Student: The target is an acyl-CoA dehydrogenase family protein from Bradyrhizobium: MANDNLARKIDDDVYTRLDAMDATVKVNADRNDRESRFPRENLRALAEAGWTGVLNEPQFGGLGLSHLDFAEAAYRIGQADASTGLVYVMHVGAAQTINLFGNTDQKERWLKAGNGSPLRHLLDQ

The starting minibinder is: MNSFFEIAKSIFGDEPSPEEQKLLADLMVKRISIYLKYYFKLQKAAKEGDEKKYKKLLKEVDKDMKEEVKDLQKEFEEFKKKN

All structures here, and all verdicts on whether binding rises, falls or holds steady, are computed rather than measured.

True or false: the binder substitution E6V changes predicted binding very little.

Tutor: True. In the binder's first helix, glutamate and valine both rest against target W110, suggesting that this contact needs no charge. The starting design remains the current lead.

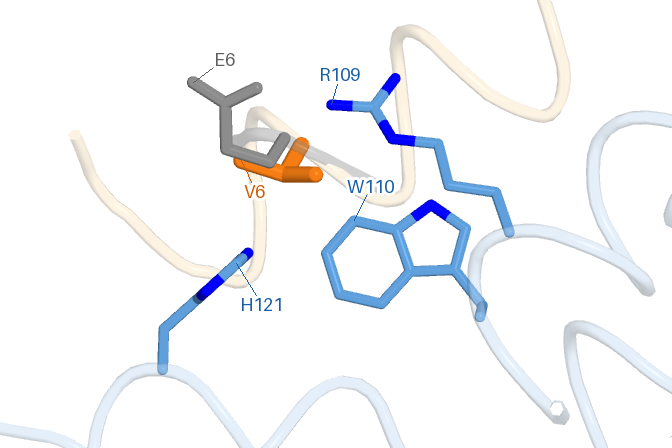
E6V near target R109, W110 and H121, with the old side chain gray, the new one orange and target residues blue. Here and below, any dashes link polar atoms that lie close in one sampled model; the text follows the consensus of the predictions, so the two can differ.

Student: If we swap in E68I, is the binder predicted to hold on any differently?

Tutor: Yes, far better. Yet neither side chain at this third-helix position touches the target consistently. Elsewhere, binder I7 trades target P118 for A94 and T97, and binder I11 gains a backbone hydrogen bond to target Q106, while binder Y35 loses some packing. The effect may be indirect, and the contacts do not settle its cause. E68I joins the current lead.

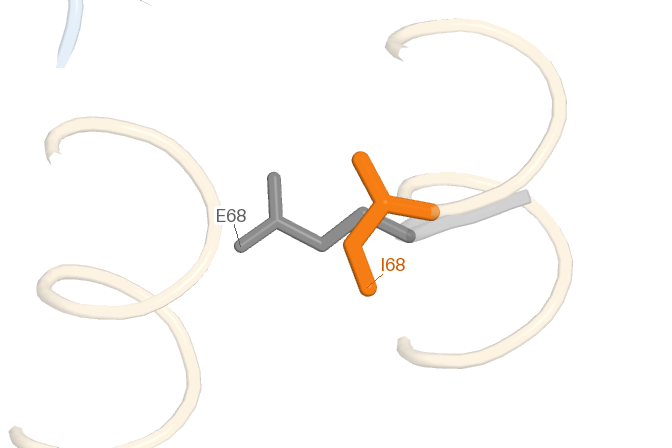
E68I, with no target residue close enough to draw.

Student: Is M65F a predicted upgrade over the current lead?

Tutor: No, it is a large downgrade. Binder M65, in the third helix, lies against target H67. With phenylalanine, no reliable bound arrangement emerges. A rigid ring may not fit where flexible methionine does, so M65 stays.

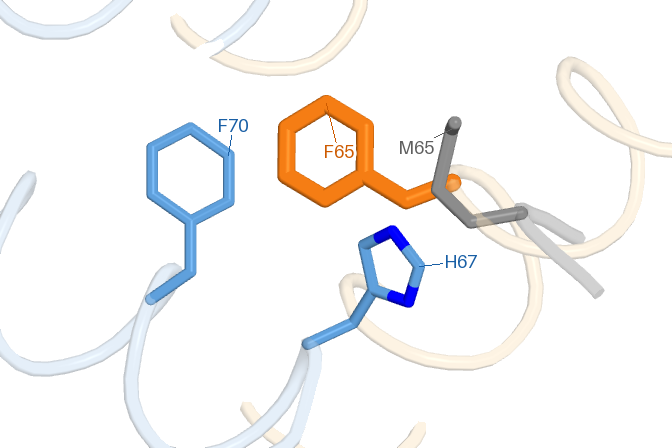
M65F beside target H67 and F70.

Student: Would F12L be expected to bind better or worse?

Tutor: Much worse, and the complex becomes uncertain. Binder F12, in the first helix, only grazes target Q106, which hardly explains the loss. Its ring might help position that helix. F12 stays.

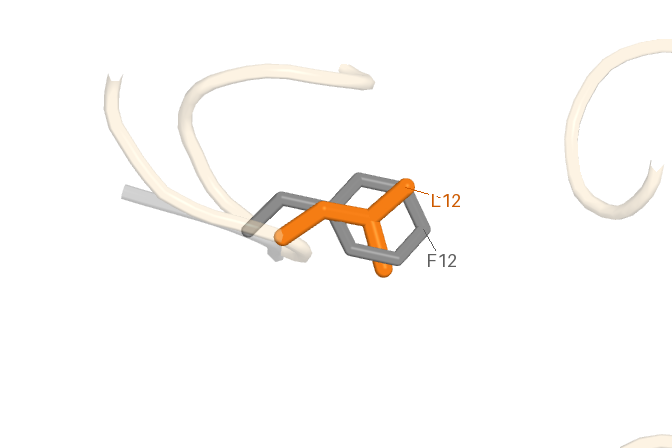
F12L, with no target residue near enough to show.

Student: Would Y54K bind less well in the predictions?

Tutor: No, it would bind better. Binder Y54, in the third helix, hydrogen-bonds to target E72 and leans on target Y75. Lysine keeps the Y75 packing and hydrogen-bonds to Y75 instead, while binder L42 also reaches that ring. A long carbon chain with a polar tip seems to suit this spot. The current lead now carries E68I and Y54K.

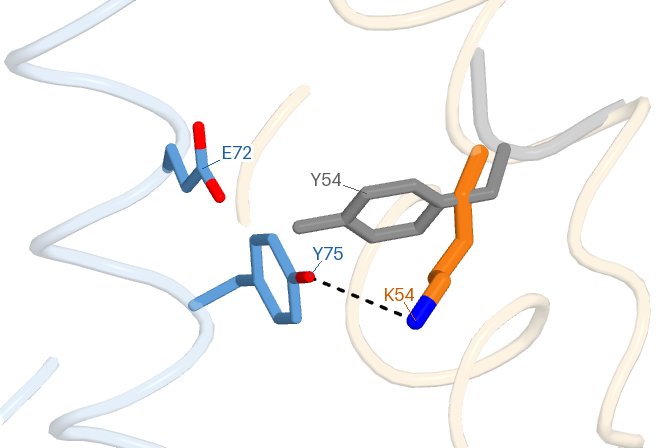
Y54K beside target E72 and Y75.

Student: True or false: L27I with K66R leaves predicted binding much the same.

Tutor: False; it deteriorates. Isoleucine at binder position 27, in the second helix, still meets target F101, and arginine at 66, like lysine, only brushes target H67. Binder Y35 loses its hold on target Q96, and binder L58 loses target L68, though other contacts form. Neither substitution can be blamed alone, and both are dropped.

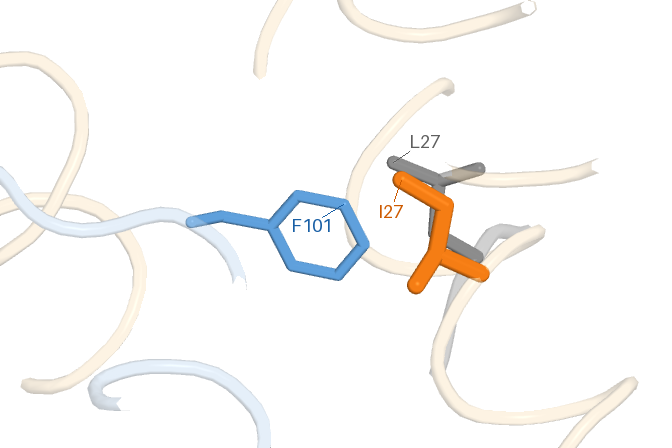
L27I beside target F101.

Student: If we swap in S3M and Q43F, does the modelled grip change?

Tutor: Yes, it weakens sharply, with no dependable placement on the target. Binder S3 is only marginally in contact. Binder Q43, in the second helix, lies over target G78 and hydrogen-bonds to target Q79 and the Y75 backbone. Phenylalanine cannot make those bonds, a plausible cause, although S3M may contribute. Neither is kept.

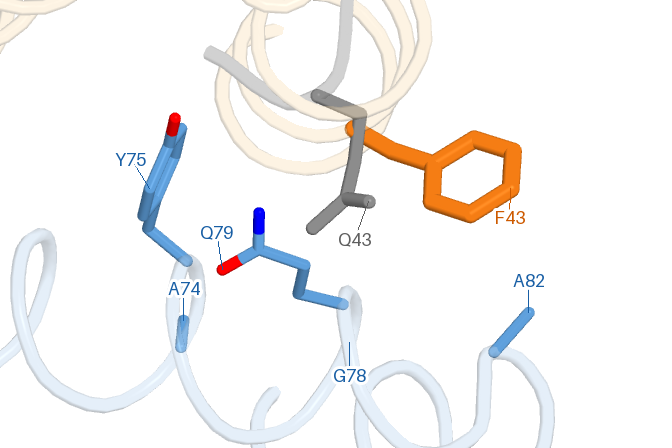
Q43F among target A74, Y75, G78, Q79 and A82.

Student: Is R31Q with D62N an upgrade in predicted binding?

Tutor: No, a large downgrade. Binder R31, in the second helix, hydrogen-bonds to target Q96, T97 and the G93 backbone, and lies along T97 and L100. Glutamine keeps the G93 bond and touches Q96, but loses T97 and L100. Meanwhile, asparagine at binder position 62 loses aspartate's hydrogen bond to the target L68 backbone. Either loss could matter, and the pair is discarded.

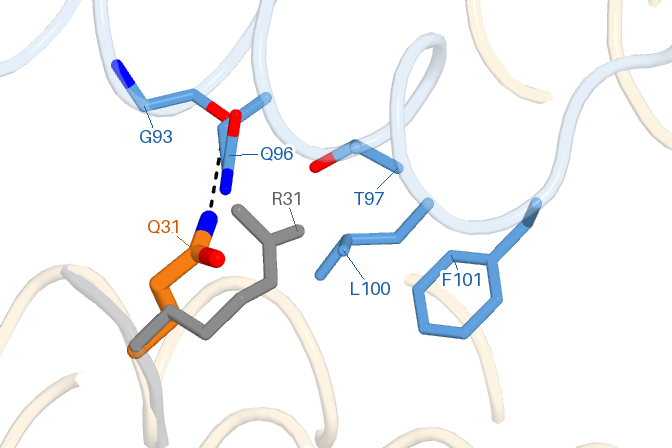
R31Q near target G93, Q96, T97, L100 and F101.

Student: Would F76L be predicted to bind better or worse?

Tutor: Far worse, with no convincing complex. Binder F76, in the third helix, sits against target F101. Leucine is also hydrophobic, but probably lacks the reach or flat face that this aromatic pairing needs. F76 stays.

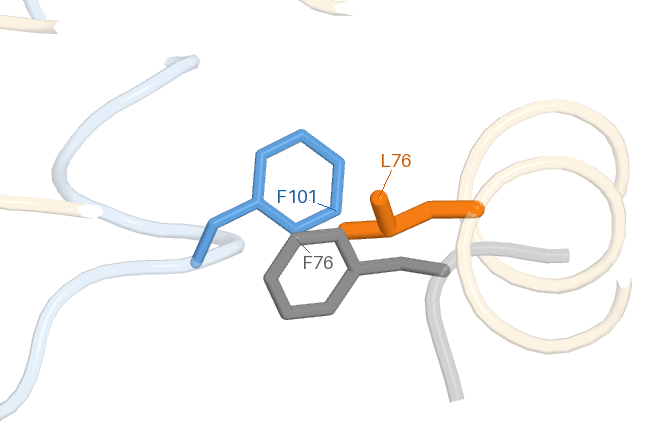
F76L beside target F101.

Student: Would D62E be expected to bind less well?

Tutor: No, about as well. From the binder's third helix, glutamate preserves the packing and backbone hydrogen bond with target L68, and adds a bond to the target H67 backbone. Either acid seems able to serve here. The current lead keeps D62.

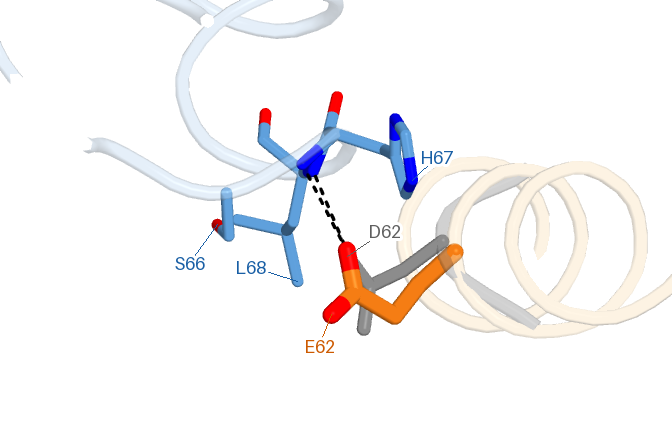
D62E near target S66, H67 and L68, with the old binder laid onto the new pose.

Student: True or false: V69E makes little difference to computed binding.

Tutor: False; it deteriorates greatly. Binder V69, in the third helix, nestles against target L100, whereas glutamate only skims H67, Q96 and L100. Binder R31 also loses hydrogen bonds to target G93 and Q96. A charged group is probably a poor partner for that leucine. V69 stays.

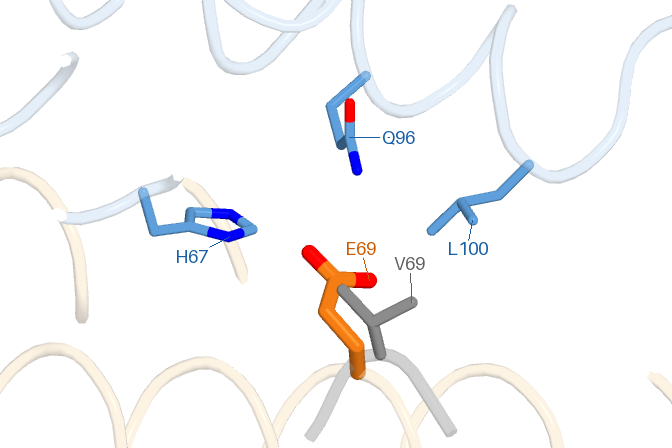
V69E near target H67, Q96 and L100.

Student: If we swap in Y35E, does the predicted hold change?

Tutor: Yes, it is much weaker. Binder Y35, in the second helix, hydrogen-bonds to target H67 and Q96 and presses against F70 and Q96. Glutamate retains only the F70 contact. It likely fills the site poorly and puts a charge beside a nonpolar ring. Y35 stays.

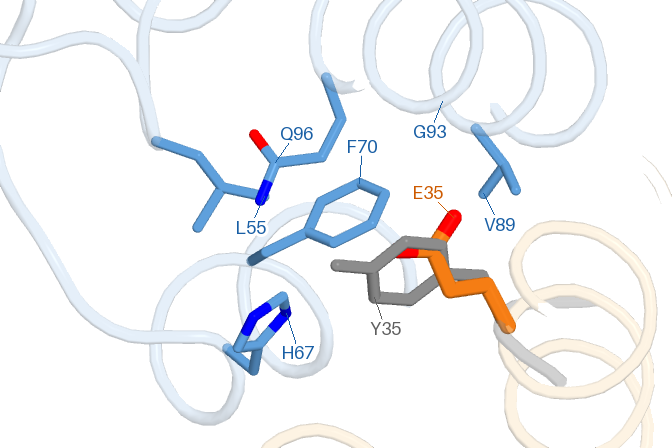
Y35E among target L55, H67, F70, V89, G93 and Q96.

Student: Is M65S a predicted upgrade?

Tutor: No, a large downgrade. Serine still touches target H67, but binder R31 loses hydrogen bonds to target G93 and Q96, and binder L42 loses target Y75. Together with M65F, this suggests the site needs methionine's particular mix of length and flexibility, so it stays.

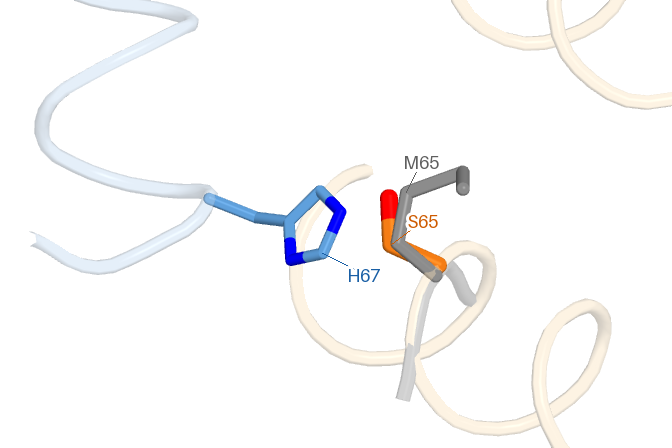
M65S beside target H67.

Student: Would R31G bind better or worse in the model?

Tutor: Much worse. Glycine makes no lasting contact where arginine spanned target G93, Q96, T97 and L100. Removing the side chain probably leaves that surface uncovered, and glycine can also loosen a helix. The current lead is unchanged.

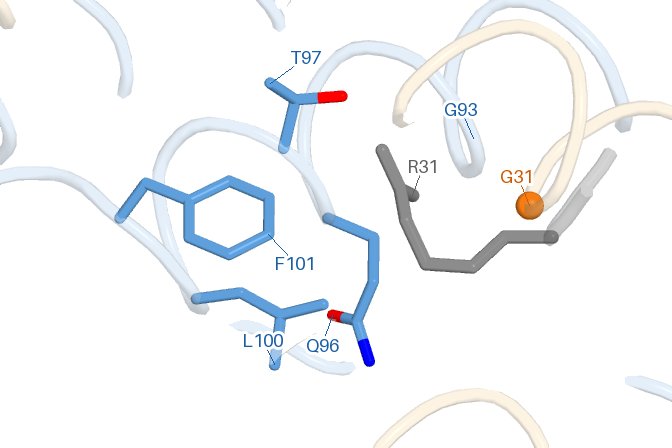
R31G near target G93, Q96, T97, L100 and F101.

Student: Would V69F be predicted to bind less well?

Tutor: Yes, far less well. The ring reaches target H67 and Q96 as well as L100, but binder R31 and Y35 both lose their hydrogen bonds to Q96. It may crowd those neighbours. Given V69E too, a compact nonpolar residue seems to fit best, and V69 stays.

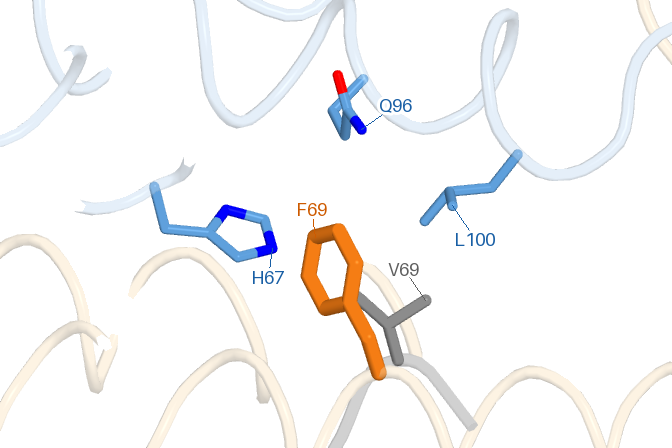
V69F near target H67, Q96 and L100.

Student: True or false: E6K with Y39F changes predicted binding very little.

Tutor: True. Lysine at binder position 6 rests on target W110. At 39, in the second helix, phenylalanine gives up tyrosine's hydrogen bonds to the backbone of target A82 and L86, along with the Y75 contact, but still covers A74, G78, G85, L86 and V89. The ring appears to matter more than the hydroxyl, though the substitutions could offset each other. Neither is carried forward.

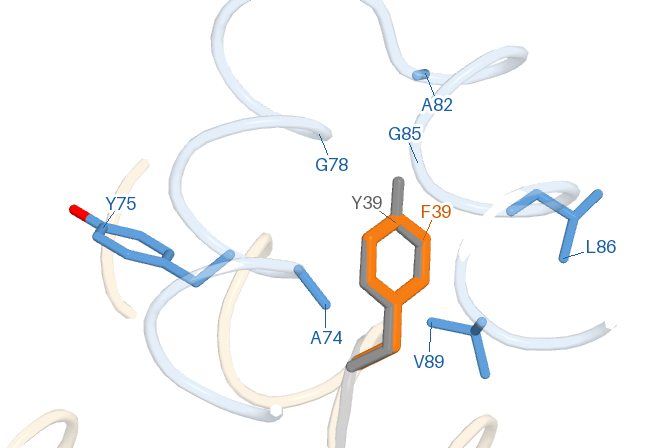
Y39F among target A74, Y75, G78, A82, G85, L86 and V89.

Student: If we swap in S10E and R31L, is the binder expected to hold on differently?

Tutor: Yes, it holds on better. At binder position 10, in the first helix, glutamate keeps the contact with target W110, loses a backbone hydrogen bond to Q106 and gains a salt bridge with R120. At 31, leucine gives up arginine's hydrogen bonds but lies against target Q96 and T97. Since glutamine and glycine both lost T97, covering it may matter more than hydrogen bonding. Neither substitution can take sole credit, and both join the current lead.

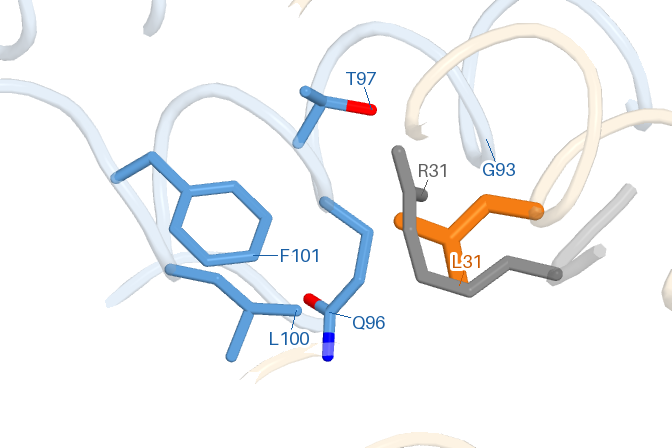
R31L near target G93, Q96, T97, L100 and F101.

Student: Is Y39E an upgrade in computed binding?

Tutor: No, a large downgrade, and the binder finds no trustworthy position. Binder Y39 covers a nonpolar patch running from target A74 to V89. Phenylalanine preserved most of that coverage, whereas glutamate would probably bury a charge and leave a gap. Y39 stays.

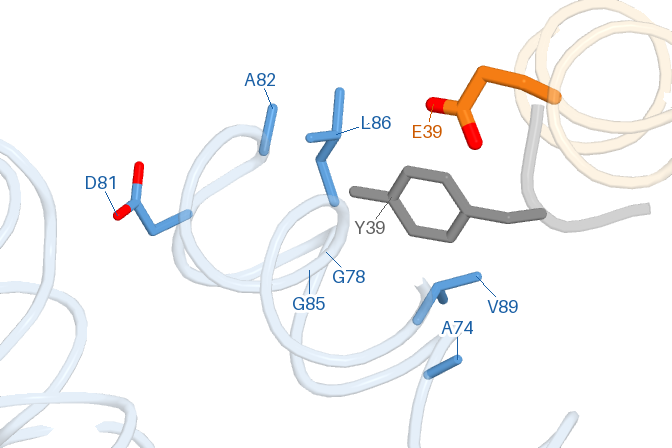
Y39E among target A74, G78, D81, A82, G85, L86 and V89, with the variant laid onto the earlier design's pose.

Student: Would L27R be predicted to bind better or worse?

Tutor: Far worse. Arginine still touches target F101, as leucine did, and binder L36 loses target M90. Those changes hardly explain so large a drop. Leucine's shape may matter, which would also fit the decline with L27I and K66R. L27 stays.

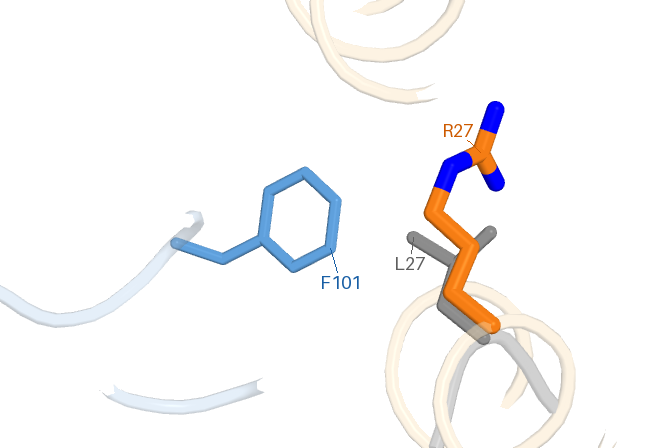
L27R beside target F101.

Student: Which design comes out best overall?

Tutor: The one carrying S10E, R31L, Y54K and E68I. It is predicted to bind far better than the start, with a confidently modelled interface. Its sequence is: MNSFFEIAKEIFGDEPSPEEQKLLADLMVKLISIYLKYYFKLQKAAKEGDEKKKKKLLKEVDKDMKEIVKDLQKEFEEFKKKN

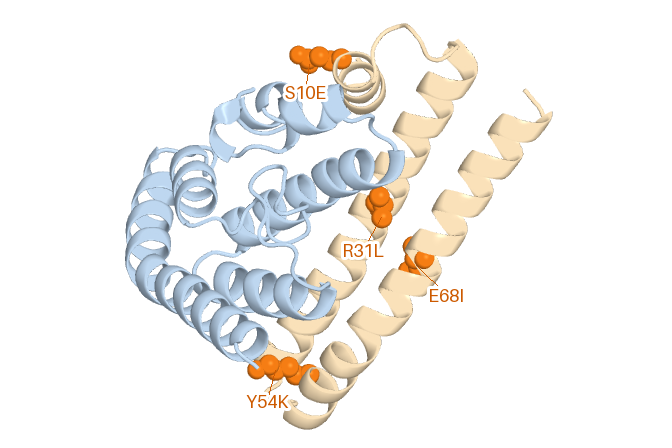
The whole final complex, with the target pale blue, the binder pale orange and side chains that differ from the start as orange spheres.

Student: What does this target want from a binder?

Tutor: The predictions favor a largely nonpolar helical face with well-placed polar groups. In the binder's second helix, they favor an aromatic ring at 39 over target G78, G85 and V89, and tyrosine at 35 between target H67, F70 and Q96. Binder L27 meets target F101, and position 31 seems to need a side chain covering target T97. Binder Q43 supplies hydrogen bonds around target Y75 and Q79.

In the third helix, they favor K54 against target Y75, flexible M65 against H67, compact V69 against L100 and aromatic F76 against F101. Either acid serves at 62, and isoleucine helps at 68 without steady contact.

In the first helix, they favor keeping F12, which in the final model lies among target T97, I98, F101 and G102. Binder E10, favored in combination with L31, pairs with target R120, while position 6 appears tolerant.

The predictions argue against glutamate at binder positions 35, 39 and 69, arginine at 27, bulky rings at 65 and 69, and trimming positions 12, 31, 65 and 76 to leucine, glycine, serine and leucine, respectively.